A nanobody against a bacterial response regulator

The target is a response regulator transcription factor from Gallaecimonas pentaromativorans, possibly a single domain of it. All structures and outcomes here are computed: a model's assessment of each predicted interface, rather than an experiment, decides how a design ranks.

Target sequence: MSTPSLVAIVDDEAPIRAALNSLVRVLGYQAVEFDCAEAFLASAAYSHSQCQCLIVDVQMPGMSGLELLDKLKNEANPLPVIIISAHFESKTKQKPDGALCMLSKPFSAEQMIACLDEALSA

Starting nanobody: QVQLQESGGGLVQPGGSLRLSCAASGLSSKPIIMSWYRQAPGKERELVATTRLRRDSTQYADSVKGRFTISRDNAKNTVSLQMNSLKPEDTAVYYCNLITFEYFELEPYWGQGTQVTVSS

Predicted structure:
Amino acid sequence: MSTPSLVAIVDDEAPIRAALNSLVRVLGYQAVEFDCAEAFLASAAYSHSQCQCLIVDVQMPGMSGLELLDKLKNEANPLPVIIISAHFESKTKQKPDGALCMLSKPFSAEQMIACLDEALSA
Amino acid sequence: QVQLQESGGGLVQPGGSLRLSCAASGLSSKPIIMSWYRQAPGKERELVATTRLRRDSTQYADSVKGRFTISRDNAKNTVSLQMNSLKPEDTAVYYCNLITFEYFELEPYWGQGTQVTVSS
Repeated sequence: MSTPSLVAIVDDEAPIRAALNSLVRVLGYQAVEFDCAEAFLASAAYSHSQCQCLIVDVQMPGMSGLELLDKLKNEANPLPVIIISAHFESKTKQKPDGALCMLSKPFSAEQMIACLDEALSA
Repeated sequence: QVQLQESGGGLVQPGGSLRLSCAASGLSSKPIIMSWYRQAPGKERELVATTRLRRDSTQYADSVKGRFTISRDNAKNTVSLQMNSLKPEDTAVYYCNLITFEYFELEPYWGQGTQVTVSS
């Protein structure tokens, strides 16, 4: 039997991070949490390419989600990245280069499921 | 107000078939998980079948694989369980369970249960 896909979740807000973990797990995937981009970059999920999708918040202390995305892009890392952002930023409607999806909080489960399906379907 | 309406239970002979249905009303969002659980007298409630709001994501208890089929109609928020080759061991109250995700919260909803009795 194949191992369920692993989704990395990077968000500095503990309640949001926990909610995303729960959603990812009830959808049948595995999840791993990080409270900052630097923690993800120090992890085996990154260094050993153990995750198949990254969900990252834009605004975090330290390295932002966009800076993390740029780092992965500059490394030619094929990891699918789902950017999530605060709804105050809805006026900037451009999906960042290299991201698979961009979702505004609060997003529907259907929006996240569509992104995860694209990232993990093959 | 969310309400789950289960139907399709009843008495059937071994080897027979039944189709359970559960329809939800009052939901503000599409359920991300739809499941059937069952509870036989004196036993703990167990998962029978589950389907997720993602392509080709179904799971069955080992005891029902190949005999039961879960299906859902997302437009009507309805989940069904086709039960074939029924055995006395399948006798239980069957419960519909739906899970939604709104405002970063998972919310479960449970039906009242429908009795399935398989008697020789």

Residues are numbered sequentially along each chain, without an antibody numbering scheme. The nanobody sits on a largely helical, hydrophobic face of the target. In CDR3, F104 lies against target I16, A19, L20 and the loop from K105 to F107, F101 rests on A19, L23 and A109, and L106 covers S22 and V26. In CDR2, R52 and R54 hydrogen-bond to the target backbone at V26 and L27, respectively, while L53 touches I113. In CDR1, K30 forms a salt bridge with target E110, I32 meets I113, and I33 meets V26. Each mutant is compared with the parent sequence, meaning the best design so far.

The first mutation, F to Y at position 104, ranks higher. Tyrosine keeps an aromatic ring on target I16, A19 and F107, but gives up L20, K105 and P106. CDR2 also rearranges: R52 moves its hydrogen bond to the target's L27 backbone and gains a salt bridge with D117, while R54 turns toward I113. The new hydroxyl has no evident partner, so the local contacts do not explain the gain. This mutant becomes the parent sequence.

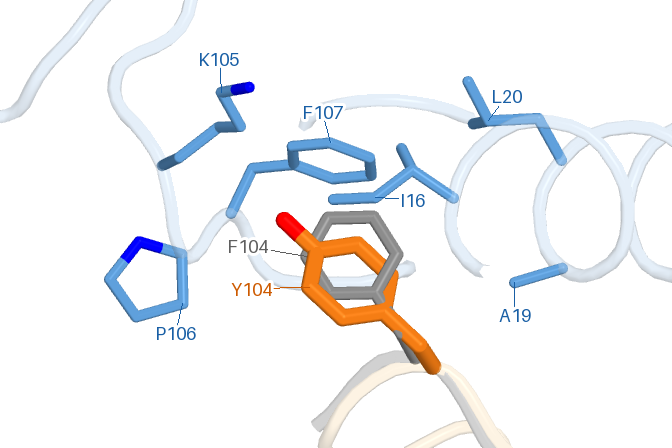
F to Y at position 104 near target I16, A19 and F107, with the old side chain in gray, the new one in orange and target residues in blue. These views use one predicted model apiece and draw its polar contacts as dashes; the text follows the consensus of the predictions, so the two can differ.

Changing R to S at position 54 leaves the ranking about the same. The CDR2 arginine lies against target I113 and A114, whereas serine hydrogen-bonds to D117. A small polar contact may make up for the lost packing, or neither may matter much. The parent sequence is retained.

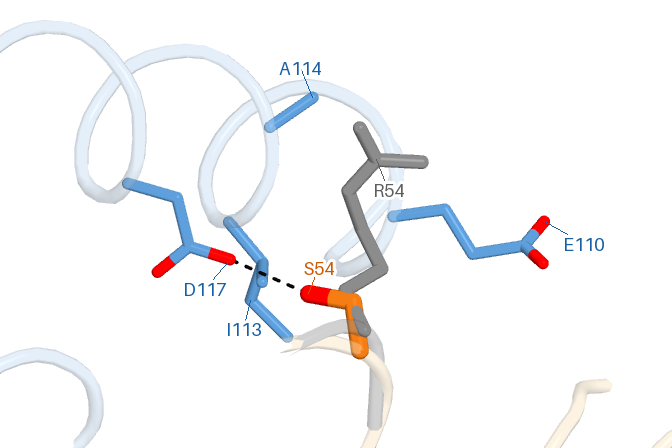
R to S at position 54, with target I113, A114 and D117.

T to L at position 100 is predicted to diminish binding sharply. This CDR3 threonine has no consistent contact with the target, yet with leucine the model cannot place the nanobody with confidence. Threonine may help shape the loop that presents F101 and Y104, a role that a larger, purely hydrophobic side chain could upset. Threonine stays.

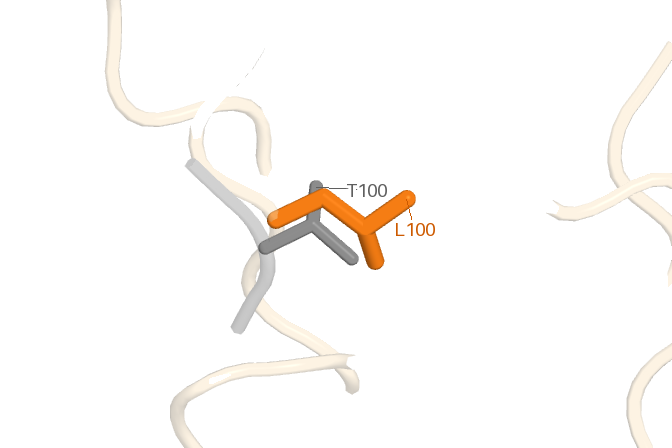
T to L at position 100, with no target residue close enough to be drawn.

The calculation disfavors Y to R at position 104. Arginine forms a salt bridge with target E13 and still touches I16, but loses tyrosine's contacts with A19 and F107. The neighboring binder residue Y103 moves onto I16, K105 and P106. These additions apparently cannot replace a ring on the hydrophobic patch, and the mutation is dropped.

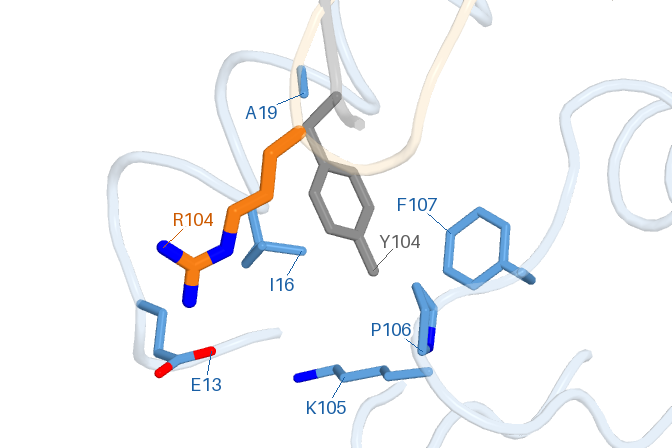
Y to R at position 104, with target E13, I16, A19 and F107.

A mutant combining R to I at position 52, R to L at position 55 and L to V at position 106 ranks far lower. In the parent sequence, both arginines form salt bridges with target D117 and hydrogen bonds with Y29, and both bond to the target backbone. I52 only grazes L27 and I113, and L55 offers just nonpolar contact with I113 and D117. V106 keeps target S22 and V26 and adds L23. Loss of the polar network is the likeliest cause, although no single mutation can be blamed. None is kept.

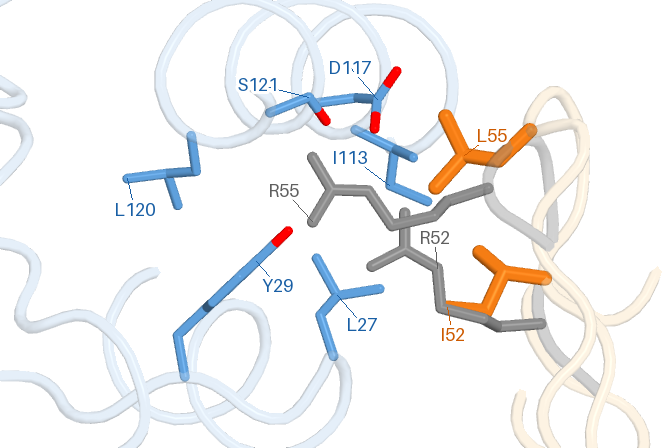
R to I at position 52 and R to L at position 55, with target L27, Y29, I113 and D117.

Together, R to S at position 54, R to P at position 55 and D to G at position 56 are expected to reduce affinity. S54 makes only glancing contacts, and position 56 has no steady partner before or after. Proline still touches target D117 but loses the salt bridge and hydrogen bonds of R55, and R52 lets go of the target's L27 backbone. Since S54 alone is neutral, suspicion falls on the loss of R55, or on proline and glycine reshaping the loop. The parent sequence stands.

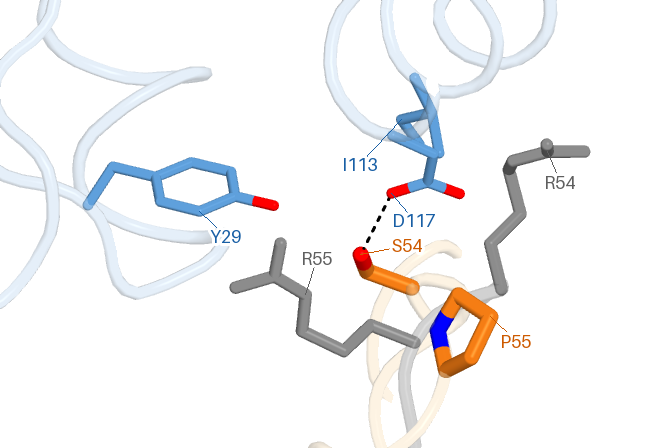
R to S at position 54 and R to P at position 55 near target Y29, I113 and D117, with the old binder laid onto the new pose.

In CDR1, the combination of K to L at position 30, I to V at position 32 and I to V at position 33 is predicted to boost binding. L30 gives up the salt bridge with target E110 but still lies against it and hydrogen-bonds to it through its own backbone. V32 only skims the surface where isoleucine pressed on I113, and V33 stays on V26. Meanwhile, R52 loses its salt bridge with D117, and R52 and R54 return to the target backbone at V26 and L27. Smaller side chains may let the loops settle more comfortably, but the credit belongs to the group. All three mutations are carried forward.

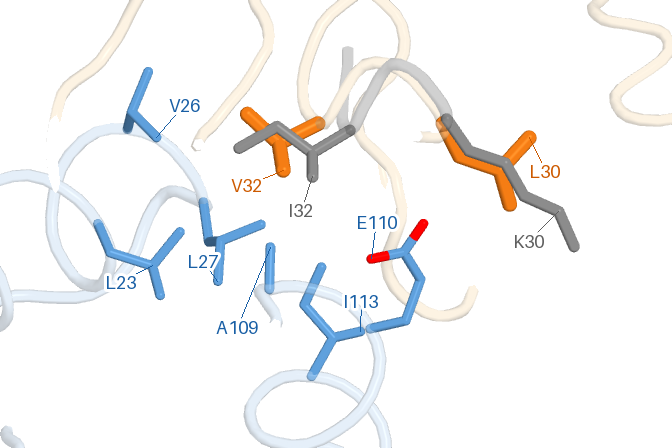
K to L at position 30 and I to V at position 32, with target L23, V26, L27, A109, E110 and I113.

With S to P at position 29, the design ranks lower. The binder's serine lightly brushes target E110, while proline has no steady contact. Farther off, R52 shifts from the target's V26 backbone to L27 and Y29, and R54 loses its backbone bond. Proline restricts the main chain, so it may act through the shape of CDR1. Serine is retained.

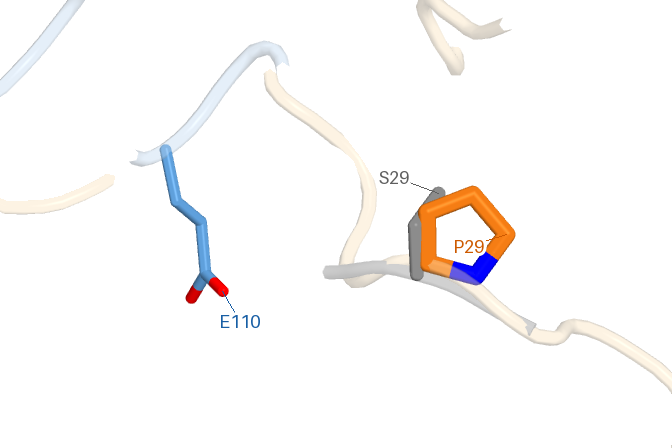
S to P at binder position 29, near target E110.

R to S at position 54, now in the revised parent sequence, again makes no appreciable difference to the ranking. Here arginine hydrogen-bonds to the target's L27 backbone and lies against L27 and Y29. Serine scarcely reaches them, though binder V32 gains contact with I113. The contacts of R54 thus look dispensable in both settings, and the mutation is not adopted.

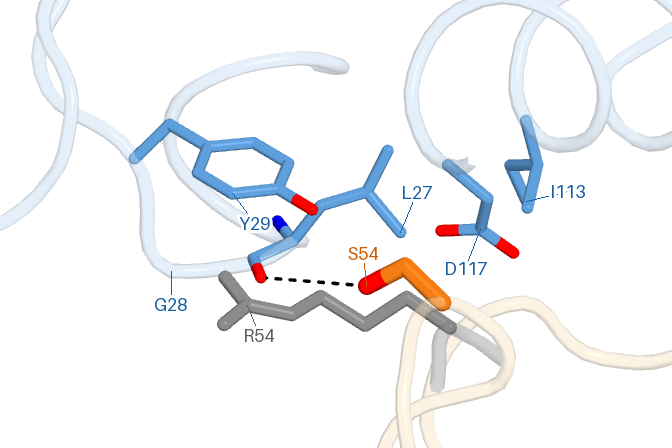
R to S at position 54, with target L27, Y29, I113 and D117.

A mutant with L to V at position 30, L to G at position 53 and Y to W at position 104 is disfavored by the calculation. V30 still touches target E110 but lacks the backbone hydrogen bond, and glycine removes the side chain that covers I113. Tryptophan keeps I16, A19 and F107, and trades P106 for L20 and K105. Uncovering I113 is a plausible cost, but the effect of the larger ring cannot be separated from the rest. All three are set aside.

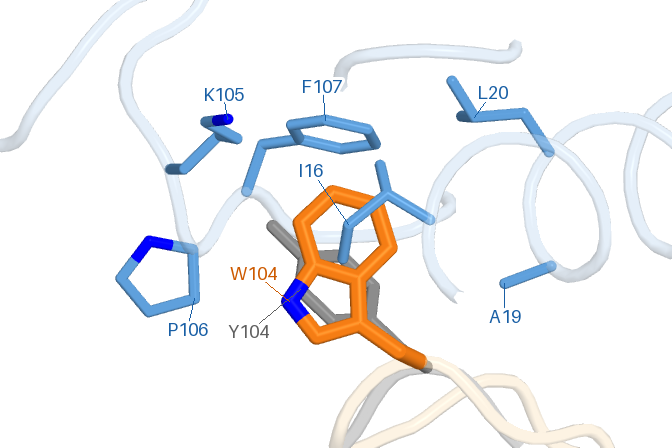
Y to W at position 104, with target I16, A19, L20, K105, P106 and F107.

Combining R to L at position 52, R to I at position 54 and L to Y at position 106 leaves predicted binding essentially unchanged. The nanobody, however, adopts a different pose. The arginines' bonds to the target backbone are gone: L52 rests on V26 and I113, I54 on E110 and I113, and Y106 on I16 instead of S22 and V26. This alternative, more hydrophobic fit says little about what these residues would do in the original pose. The parent sequence remains in place.

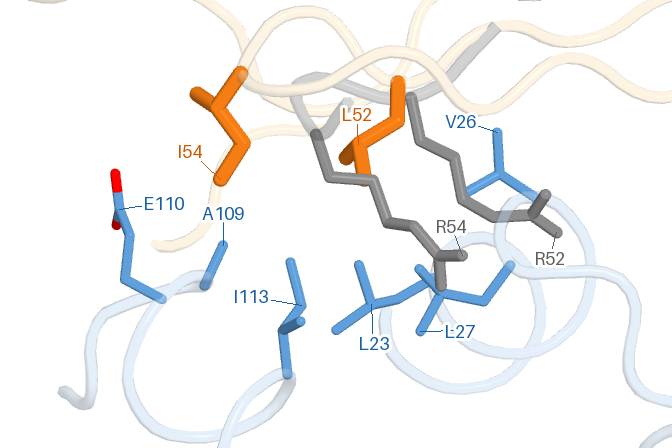
R to L at position 52 and R to I at position 54 near target V26, L27, E110 and I113, with the old binder laid onto the new pose.

S to G at position 57 is expected to enhance affinity. Serine only grazes target L27, and glycine has no consistent contact, but nearby R55 gains a hydrogen bond to the target's D117 backbone. Glycine permits backbone angles that other residues resist, which may help CDR2 position R55. This mutant becomes the parent sequence.

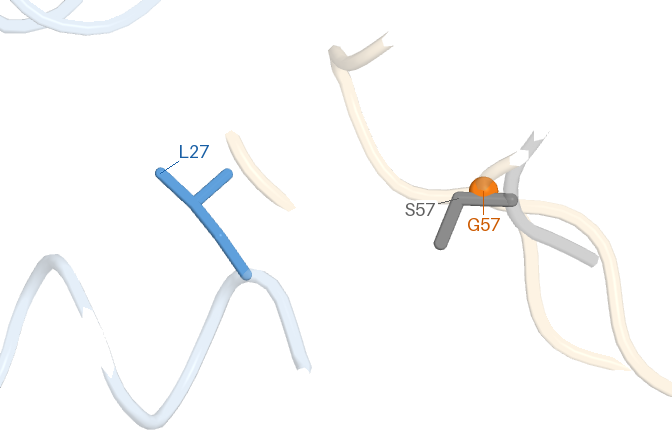
S to G at position 57, near target L27.

I to V at position 99 ranks about level with the parent sequence. The shorter CDR3 side chain no longer holds contact with target V26. Binder V33 and L106 also cover that residue, which may explain why the loss costs so little. Isoleucine is kept.

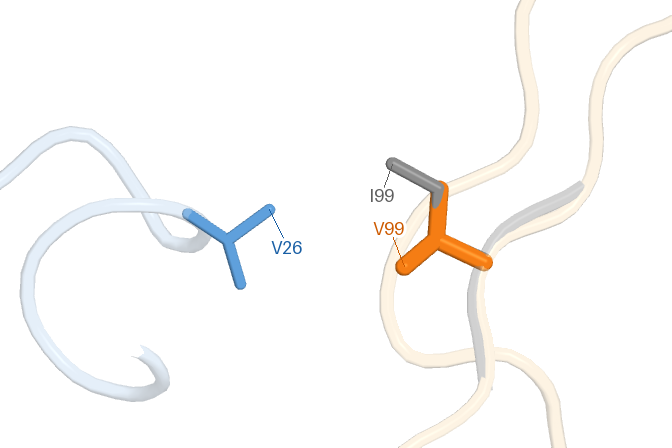
I to V at position 99, near target V26.

The calculation strongly disfavors R to V at position 52. Arginine hydrogen-bonds to the target's V26 backbone and lies along L27 and G28, whereas valine touches only L27. Binder R55 also loses its bond to the D117 backbone. A target helix ends at L27, and helix ends expose carbonyl groups that suit a long, positively charged hydrogen-bond donor. This single mutation suggests that R52 anchors CDR2 in this pose, and it is not adopted.

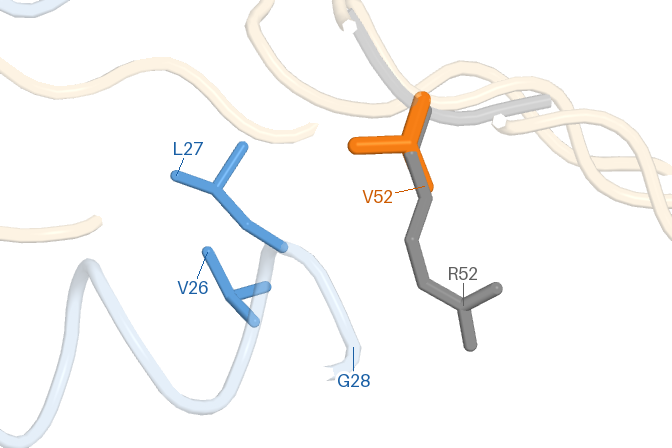
R to V at position 52, with target V26, L27 and G28.

R to L at position 52, L to K at position 53 and I to V at position 99 are together predicted to diminish binding greatly. Like valine, L52 reaches only target L27. K53 keeps I113 and adds a salt bridge with E110, while V99 loses V26 and R55 no longer lies against D117. Because V99 alone is neutral and V52 alone is very costly, losing R52 is the probable cause, though K53 may contribute. The parent sequence is unchanged.

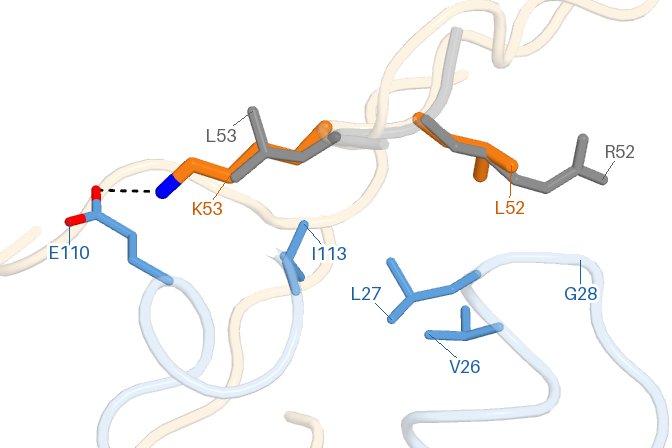
R to L at position 52 and L to K at position 53, with target V26, L27, G28, E110 and I113.

The best design overall is the mutant that introduced G57, which also carries L30, V32, V33 and Y104. It ranks far higher than the starting design, and its interface is predicted with confidence.

Final nanobody: QVQLQESGGGLVQPGGSLRLSCAASGLSSLPVVMSWYRQAPGKERELVATTRLRRDGTQYADSVKGRFTISRDNAKNTVSLQMNSLKPEDTAVYYCNLITFEYYELEPYWGQGTQVTVSS

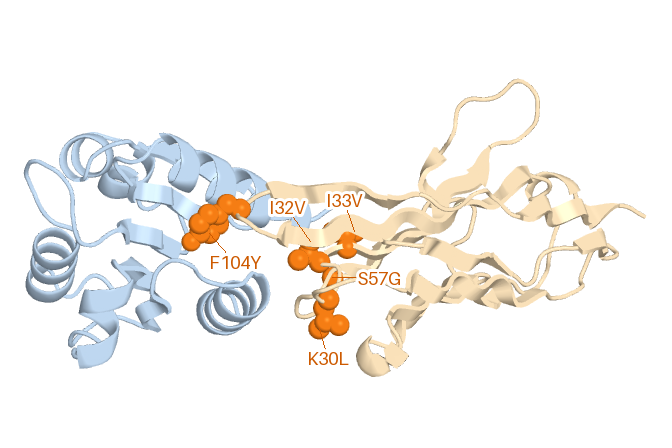
The final complex, with the target in pale blue, the binder in pale orange and side chains that differ from the start as orange spheres.

For this target, the predictions favor hydrophobic cover across the helical face, with polar anchors along its edge. Binder position 104 suits an aromatic ring on target I16, A19, P106 and F107, with tyrosine preferred to phenylalanine or arginine. F101, never varied, covers target A19, L23 and A109. Aliphatic side chains at binder positions 33 and 106 cover V26, and L53 covers I113. At the edge, the models favor R52 against the target backbone at V26 and, on less direct evidence, R55 against D117 and S121. Glycine is favored at binder position 57, and L30, V32 and V33 as a set, while position 54 tolerates serine and position 99 valine. The predictions argue against an aliphatic residue at 52 in this pose, leucine at 100, proline at 29, and trading the ring at 104 for a salt bridge.